Shaping a nanobody against a LexA repressor DNA-binding domain protein

A lone tryptophan sits in a loop near the end of the target, a LexA repressor DNA-binding domain-containing protein from Hyphomicrobiales. That loop and a helical surface rich in aromatic residues form the site for a 126-residue nanobody.

Target sequence: MSQKSGTARPTGSHRFTQKQGQYLAFIHVYAHMFHQPPAEADMQRHFRVSPPSVHQMVLGLERDGLISRLPGVARSIAILVPPDELPILEWLNIDPS

Starting nanobody: QVQLVESGGGLVQPGGSLRLSCAASGFTLDGYNVLYVGWFRQAPGQGLEAVAAIISSSGTAYYADSVKGRFTISRDNSKNTLYLQMNSLRAEDTAVYYCAAVRRSSSTGRRYKTYWGQGTLVTVSS

Every structure and outcome here comes from computation, with nothing measured at the bench. Numbering runs sequentially along each chain, without an antibody scheme. Each mutant carries swaps in the nanobody and is compared with the parent sequence, the best design so far, which stays in place unless beaten.

1. Is this binder improved by T60V+T114E? Thr60 in CDR2 rests on target Arg45, while Thr114 in CDR3 has no lasting contact. It appears so: predicted binding improves, and this becomes the parent sequence. Val60 still meets Arg45, and Glu114 reaches target His32. Valine may suit arginine's hydrocarbon stem, and glutamate the polar histidine ring, but neither swap can be credited alone.

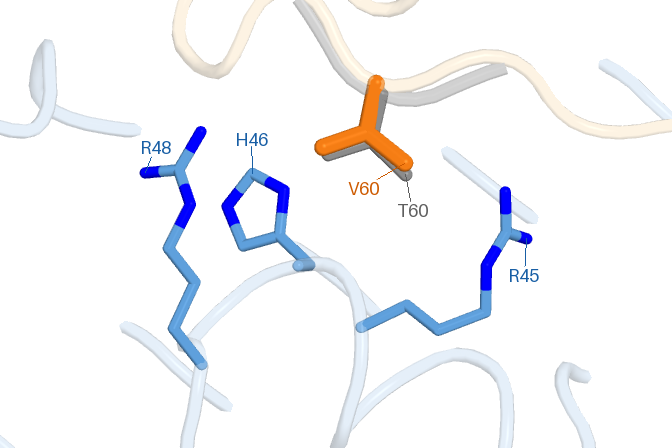
T60V beside target Arg45, His46 and Arg48, with the old side chain gray, the new one orange and target residues blue. Throughout, dashed lines are the polar contacts of just the one model drawn; the text goes by what most predictions agree on, which may be fewer bonds.

2. What does V102D+Y112L do to binding? Both CDR3 residues touch target His32, and Tyr112 also lies against target His28 and hydrogen-bonds to it. The predicted effect is very unfavourable. No reliable bound arrangement emerges, so any reason is inference: adding charge at a packing position and removing an aromatic hydrogen-bond partner could each contribute.

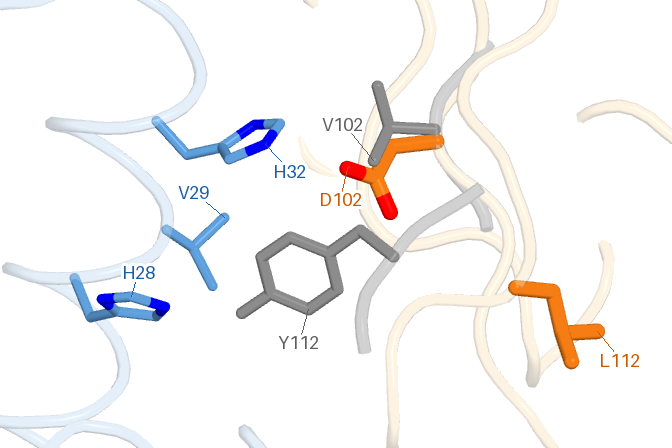
V102D+Y112L overlaid on the parent's pose, near target His28, Val29 and His32.

3. Can A53K+S56M out-bind the parent sequence? In CDR2, Ala53 touches target Met33 and Ser56 touches target Trp91. No, it is predicted to fall far short, with no dependable placement. Long side chains may not fit where these small ones sit, and lysine would bring charge to a greasy surface.

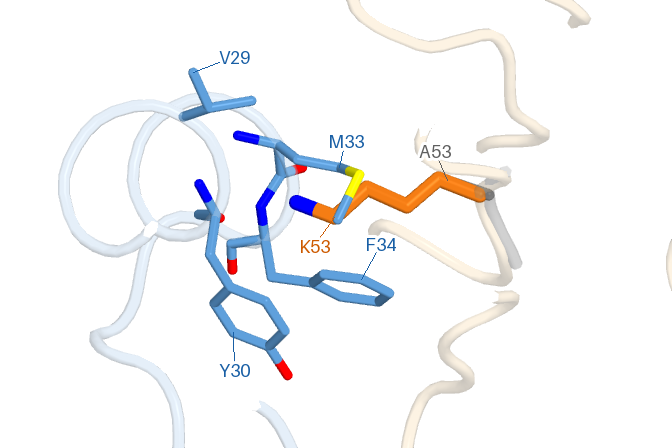
A53K overlaid on the parent's pose, with target Val29, Tyr30, Met33 and Phe34.

4. Is Y62K worse at binding than the parent sequence? Tyr62 in CDR2 nestles among target Phe26, Tyr30, Met33, Phe34 and Asp42, and hydrogen-bonds to the target backbone at Asp42 and His46. Yes, it is predicted to be far worse, and its position is uncertain. Lysine probably cannot replace a ring that fills an aromatic pocket while presenting a hydroxyl to the backbone.

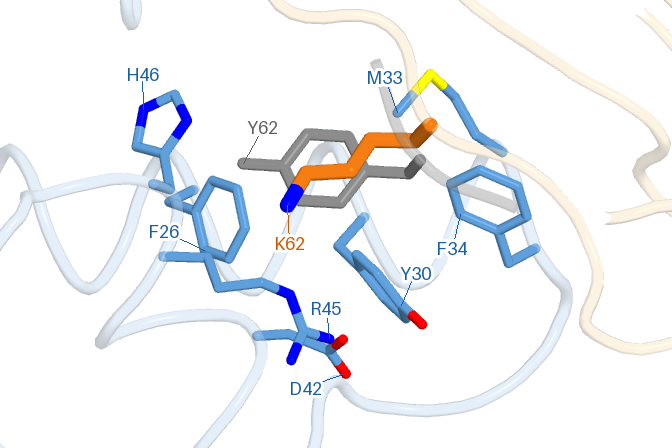
Y62K among target Phe26, Tyr30, Met33, Phe34, Asp42 and His46.

5. Does V60I+A61Y disrupt association with the target? In CDR2, Val60 leans on target Arg45, and Ala61 makes a backbone hydrogen bond to it. Yes, modelled association is severely disrupted, leaving no trustworthy pose. Extra bulk at either position may crowd this stretch away from the arginine.

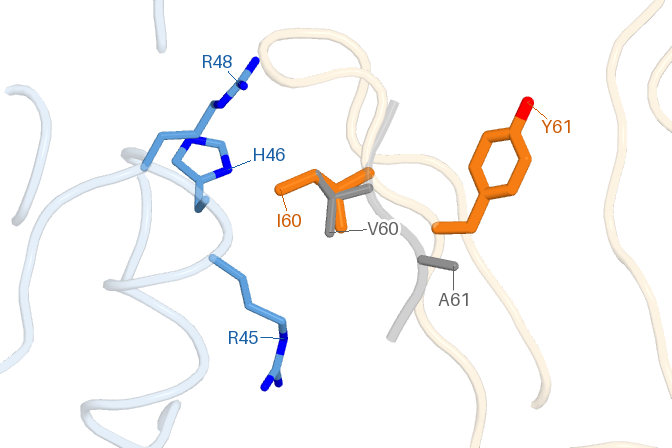
V60I+A61Y beside target Arg45, His46 and Arg48.

6. Is the binder improved by V60D, which puts an acid where valine meets target Arg45? It appears not; predicted binding worsens. A salt bridge might seem likely, but no settled pose supports one. This position may favour compact, nonpolar contact over charge pairing.

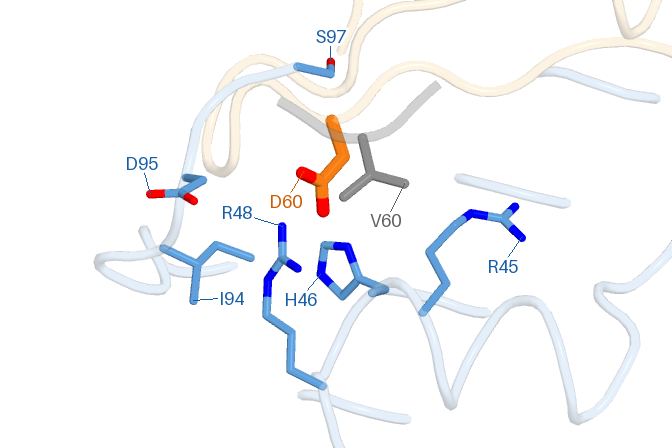
V60D with target Arg45, His46, Arg48, Ile94, Asp95 and Ser97.

7. How does E114I, replacing the CDR3 glutamate against target His32, affect binding? Very unfavourably: predicted binding suffers greatly, and the new contacts are uncertain. Since both threonine and glutamate are accommodated here, the position probably prefers a polar side chain.

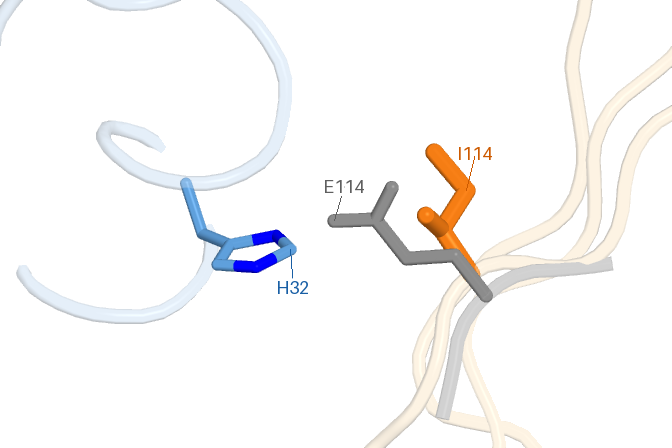
E114I overlaid on the parent's pose, beside target His32.

8. Can S58Y+G109A out-bind the parent sequence? Ser58 in CDR2 touches and hydrogen-bonds to target His46 and makes a backbone hydrogen bond to target Arg48; Gly109 in CDR3 grazes target Ile88. No, it falls far short in the prediction and cannot be placed reliably. Tyrosine may be too large for serine's polar niche, though the swaps are not tested separately.

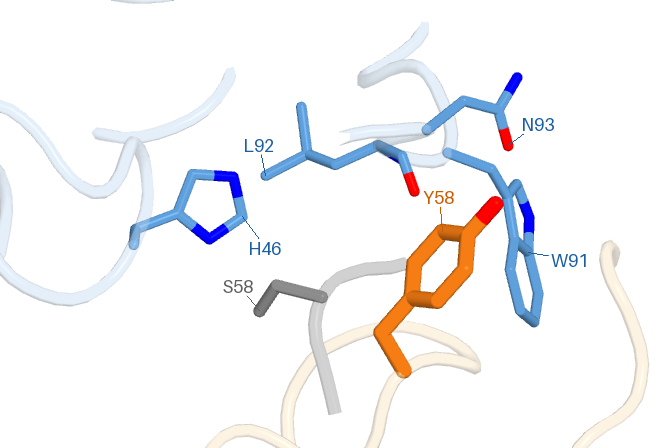
S58Y overlaid on the parent's pose, with target His46, Trp91, Leu92 and Asn93.

9. Is V102G, which removes a CDR3 side chain resting on target His32, a poorer binder than the parent sequence? Yes, predicted binding is worse, with no clear docking geometry. Glycine likely gives up that packing and may also loosen the loop.

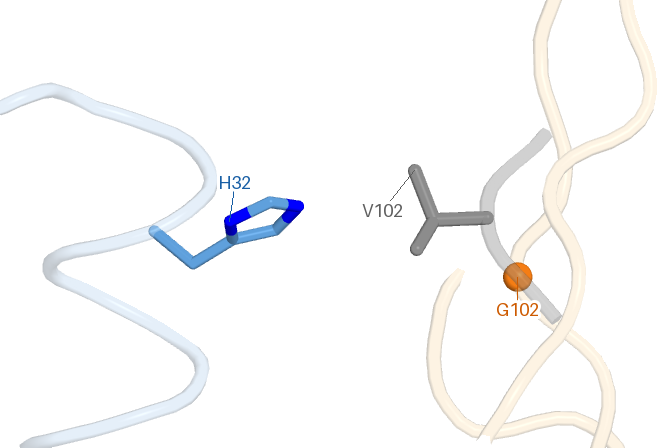
V102G beside target His32.

10. Does R104Y disrupt association, given that Arg104 in CDR3 lies against target Ile88? No, predicted association is promoted, and the swap joins the parent sequence. Tyr104 keeps the Ile88 contact and adds a hydrogen bond to the backbone of target Leu89. A ring with a hydroxyl seems to suit this hydrophobic loop, although binder Ala61 loses its backbone bond to target Arg45 in this model.

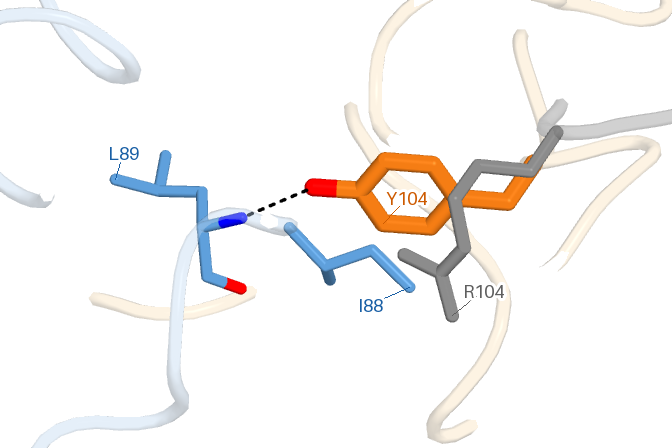
R104Y with target Ile88 and Leu89.

11. Is the binder improved by V102G+S105D? In CDR3, Val102 now only brushes target His32, and Ser105 has no consistent partner. It appears not; predicted binding worsens sharply, without a reliable pose. Such thin contacts do not explain the drop, so a change in loop shape is one possibility.

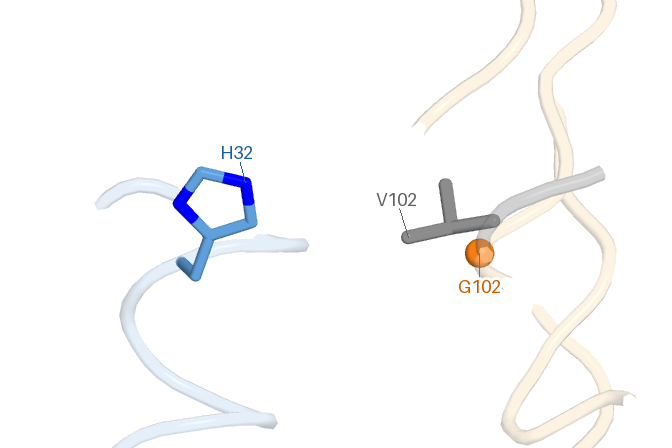
The V102G swap of this pair, near target His32.

12. What is the effect of I55F, where the CDR2 isoleucine sits against target Phe26 and Met33? It is strongly unfavourable for predicted binding. Phe55 keeps those partners and also reaches target Val29, Tyr30, His46 and Leu89. However, binder Tyr36 trades packing on target His32 for Val29, binder Tyr62 leaves target Met33, and binder Tyr112 loses its hydrogen bond to target His28. The larger ring probably gains its contacts by displacing its neighbours.

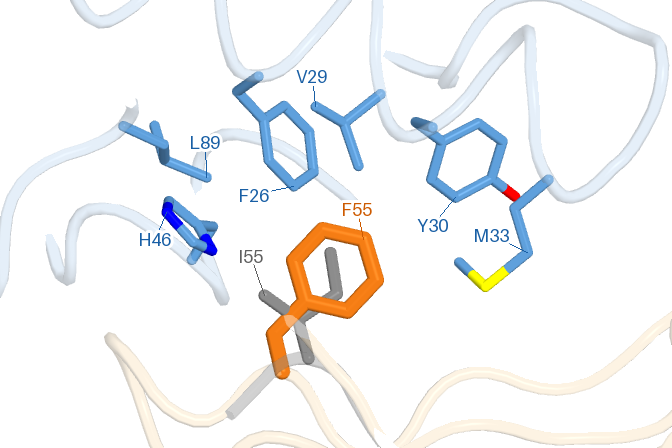
I55F among target Phe26, Val29, Tyr30, Met33, His46 and Leu89.

13. Can L35V, shortening the CDR1 leucine that touches target Val29, out-bind the parent sequence? Yes, by a wide predicted margin, and it is carried forward. Val35 retains the contact, and binder Ile55 now reaches Val29 too. Binder Lys68 no longer lies near the like-charged target Arg75, though binder Tyr112 loses its hydrogen bond to target His28. The smaller side chain may let the hydrophobic surfaces settle together.

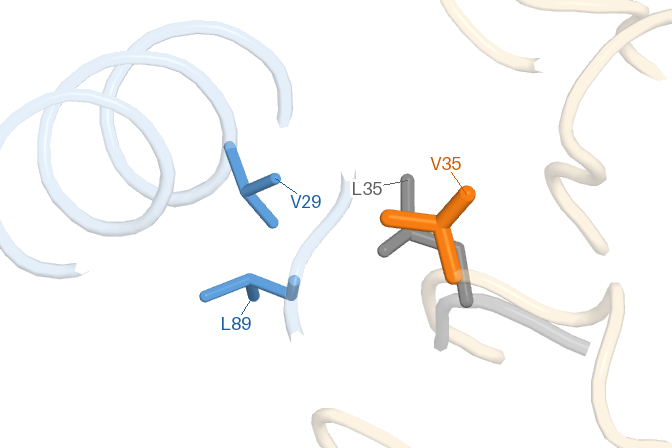
L35V with target Val29 and Leu89.

14. Is G31D worse at binding than the parent sequence, whose Gly31 in CDR1 only skims target Trp91? No, the predictions are comparable, and the parent stays. Asp31 is equally peripheral, which may explain the tolerance. Binder Tyr112 regains its hydrogen bond to target His28 without evident benefit.

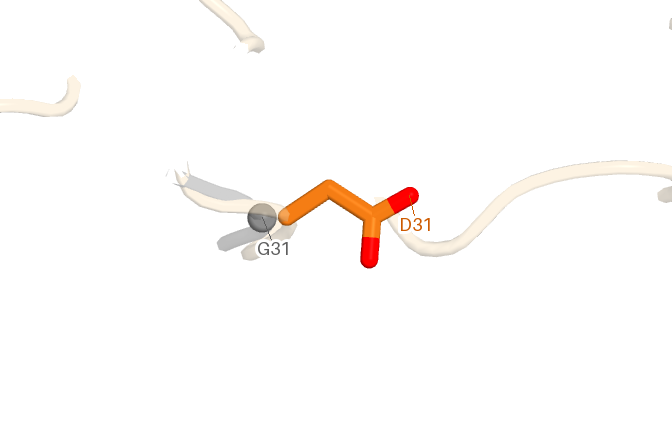
G31D, with no target residue close enough to draw.

15. Does A53I disrupt association by enlarging the CDR2 alanine against target Met33? Yes, computed association is badly disrupted. Ile53 touches target Met33 and Phe34, and binder Tyr112 gains a hydrogen bond to target His28 and contact with target Val29. Yet binder Ile55 loses Val29, suggesting that the added bulk props the central surfaces apart.

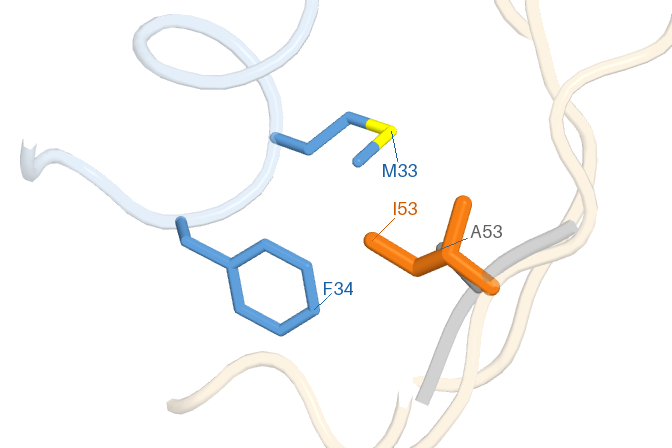
A53I against target Met33 and Phe34.

16. Is the current parent sequence improved by Y62K? Here Tyr62 contacts target Phe26, Tyr30, Phe34 and Asp42, still bonding to the backbone of target Asp42 and His46. It appears not; predicted binding again drops steeply, with no credible placement. The need for the ring and its hydroxyl seems to outlast changes elsewhere.

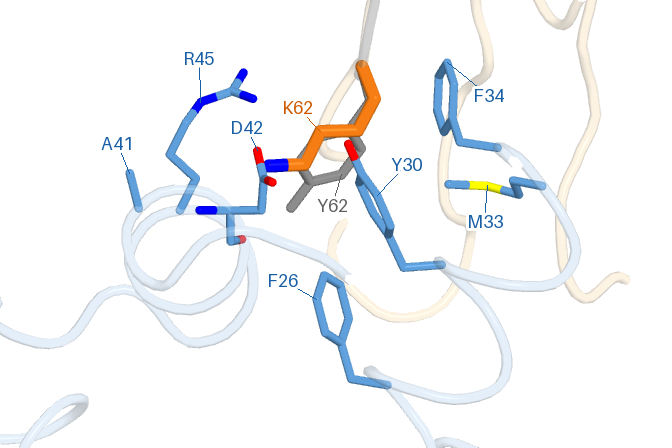
Y62K overlaid on the parent's pose, with target Phe26, Tyr30, Met33, Phe34 and Asp42.

17. How does G109E affect binding, when the CDR3 glycine makes only glancing contact with target Ile88? The effect is neutral: predicted binding is essentially unaltered, and the swap is not kept. Glu109 finds no steady partner. Binder Arg110 gains contact with target Pro87 and a hydrogen bond to the backbone of target Leu86, and binder Tyr112 bonds to target His28, but these additions bring no clear gain.

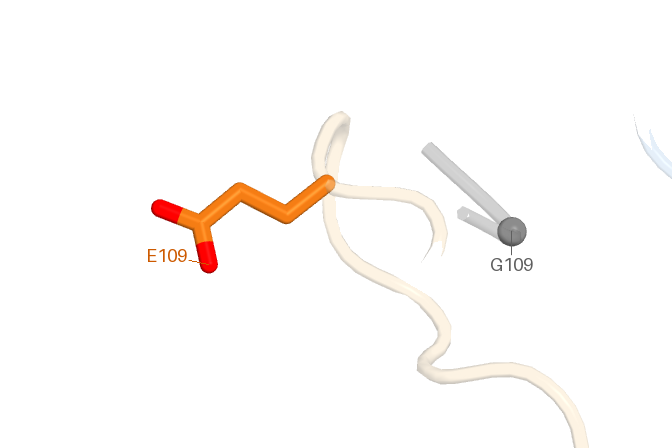
G109E with the parent overlaid on the mutant's pose and no target residue close enough to draw.

The best design carries L35V+T60V+R104Y+T114E. Its interface is confidently modelled, and it is predicted to bind far better than the starting nanobody.

Final sequence: QVQLVESGGGLVQPGGSLRLSCAASGFTLDGYNVVYVGWFRQAPGQGLEAVAAIISSSGVAYYADSVKGRFTISRDNSKNTLYLQMNSLRAEDTAVYYCAAVRYSSSTGRRYKEYWGQGTLVTVSS

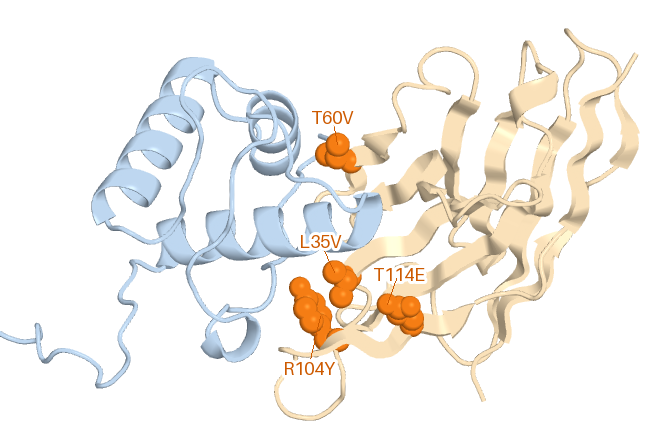
The whole final complex, with the target pale blue, the binder pale orange and side chains that differ from the start as orange spheres.

What does this target want from a binder? The predictions favour tyrosine at binder position 62, filling the pocket of target Phe26, Tyr30 and Phe34 while bonding to the backbone. Nearby, they favour modestly sized hydrophobic side chains: binder Val35, Ala53 and Ile55 over target Val29 and Met33, and binder Val60 on target Arg45. Small, polar Ser58 on the binder meets target His46.

In CDR3, the favoured arrangement surrounds target His32 with Val102, Tyr112 and a polar Glu114, which hydrogen-bonds to it in the final model. Binder Tyr104 holds the target loop at Ile88 and Leu89, while binder Tyr32, Ser56 and Ser57 meet target Trp91.

The predictions argue against extra bulk at binder positions 53 and 55, lysine at 62, aspartate at 60, glycine at 102 and isoleucine at 114. Peripheral positions 31 and 109 accept an acid without benefit. Overall, they favour a close fit over side chains that simply touch more of the target.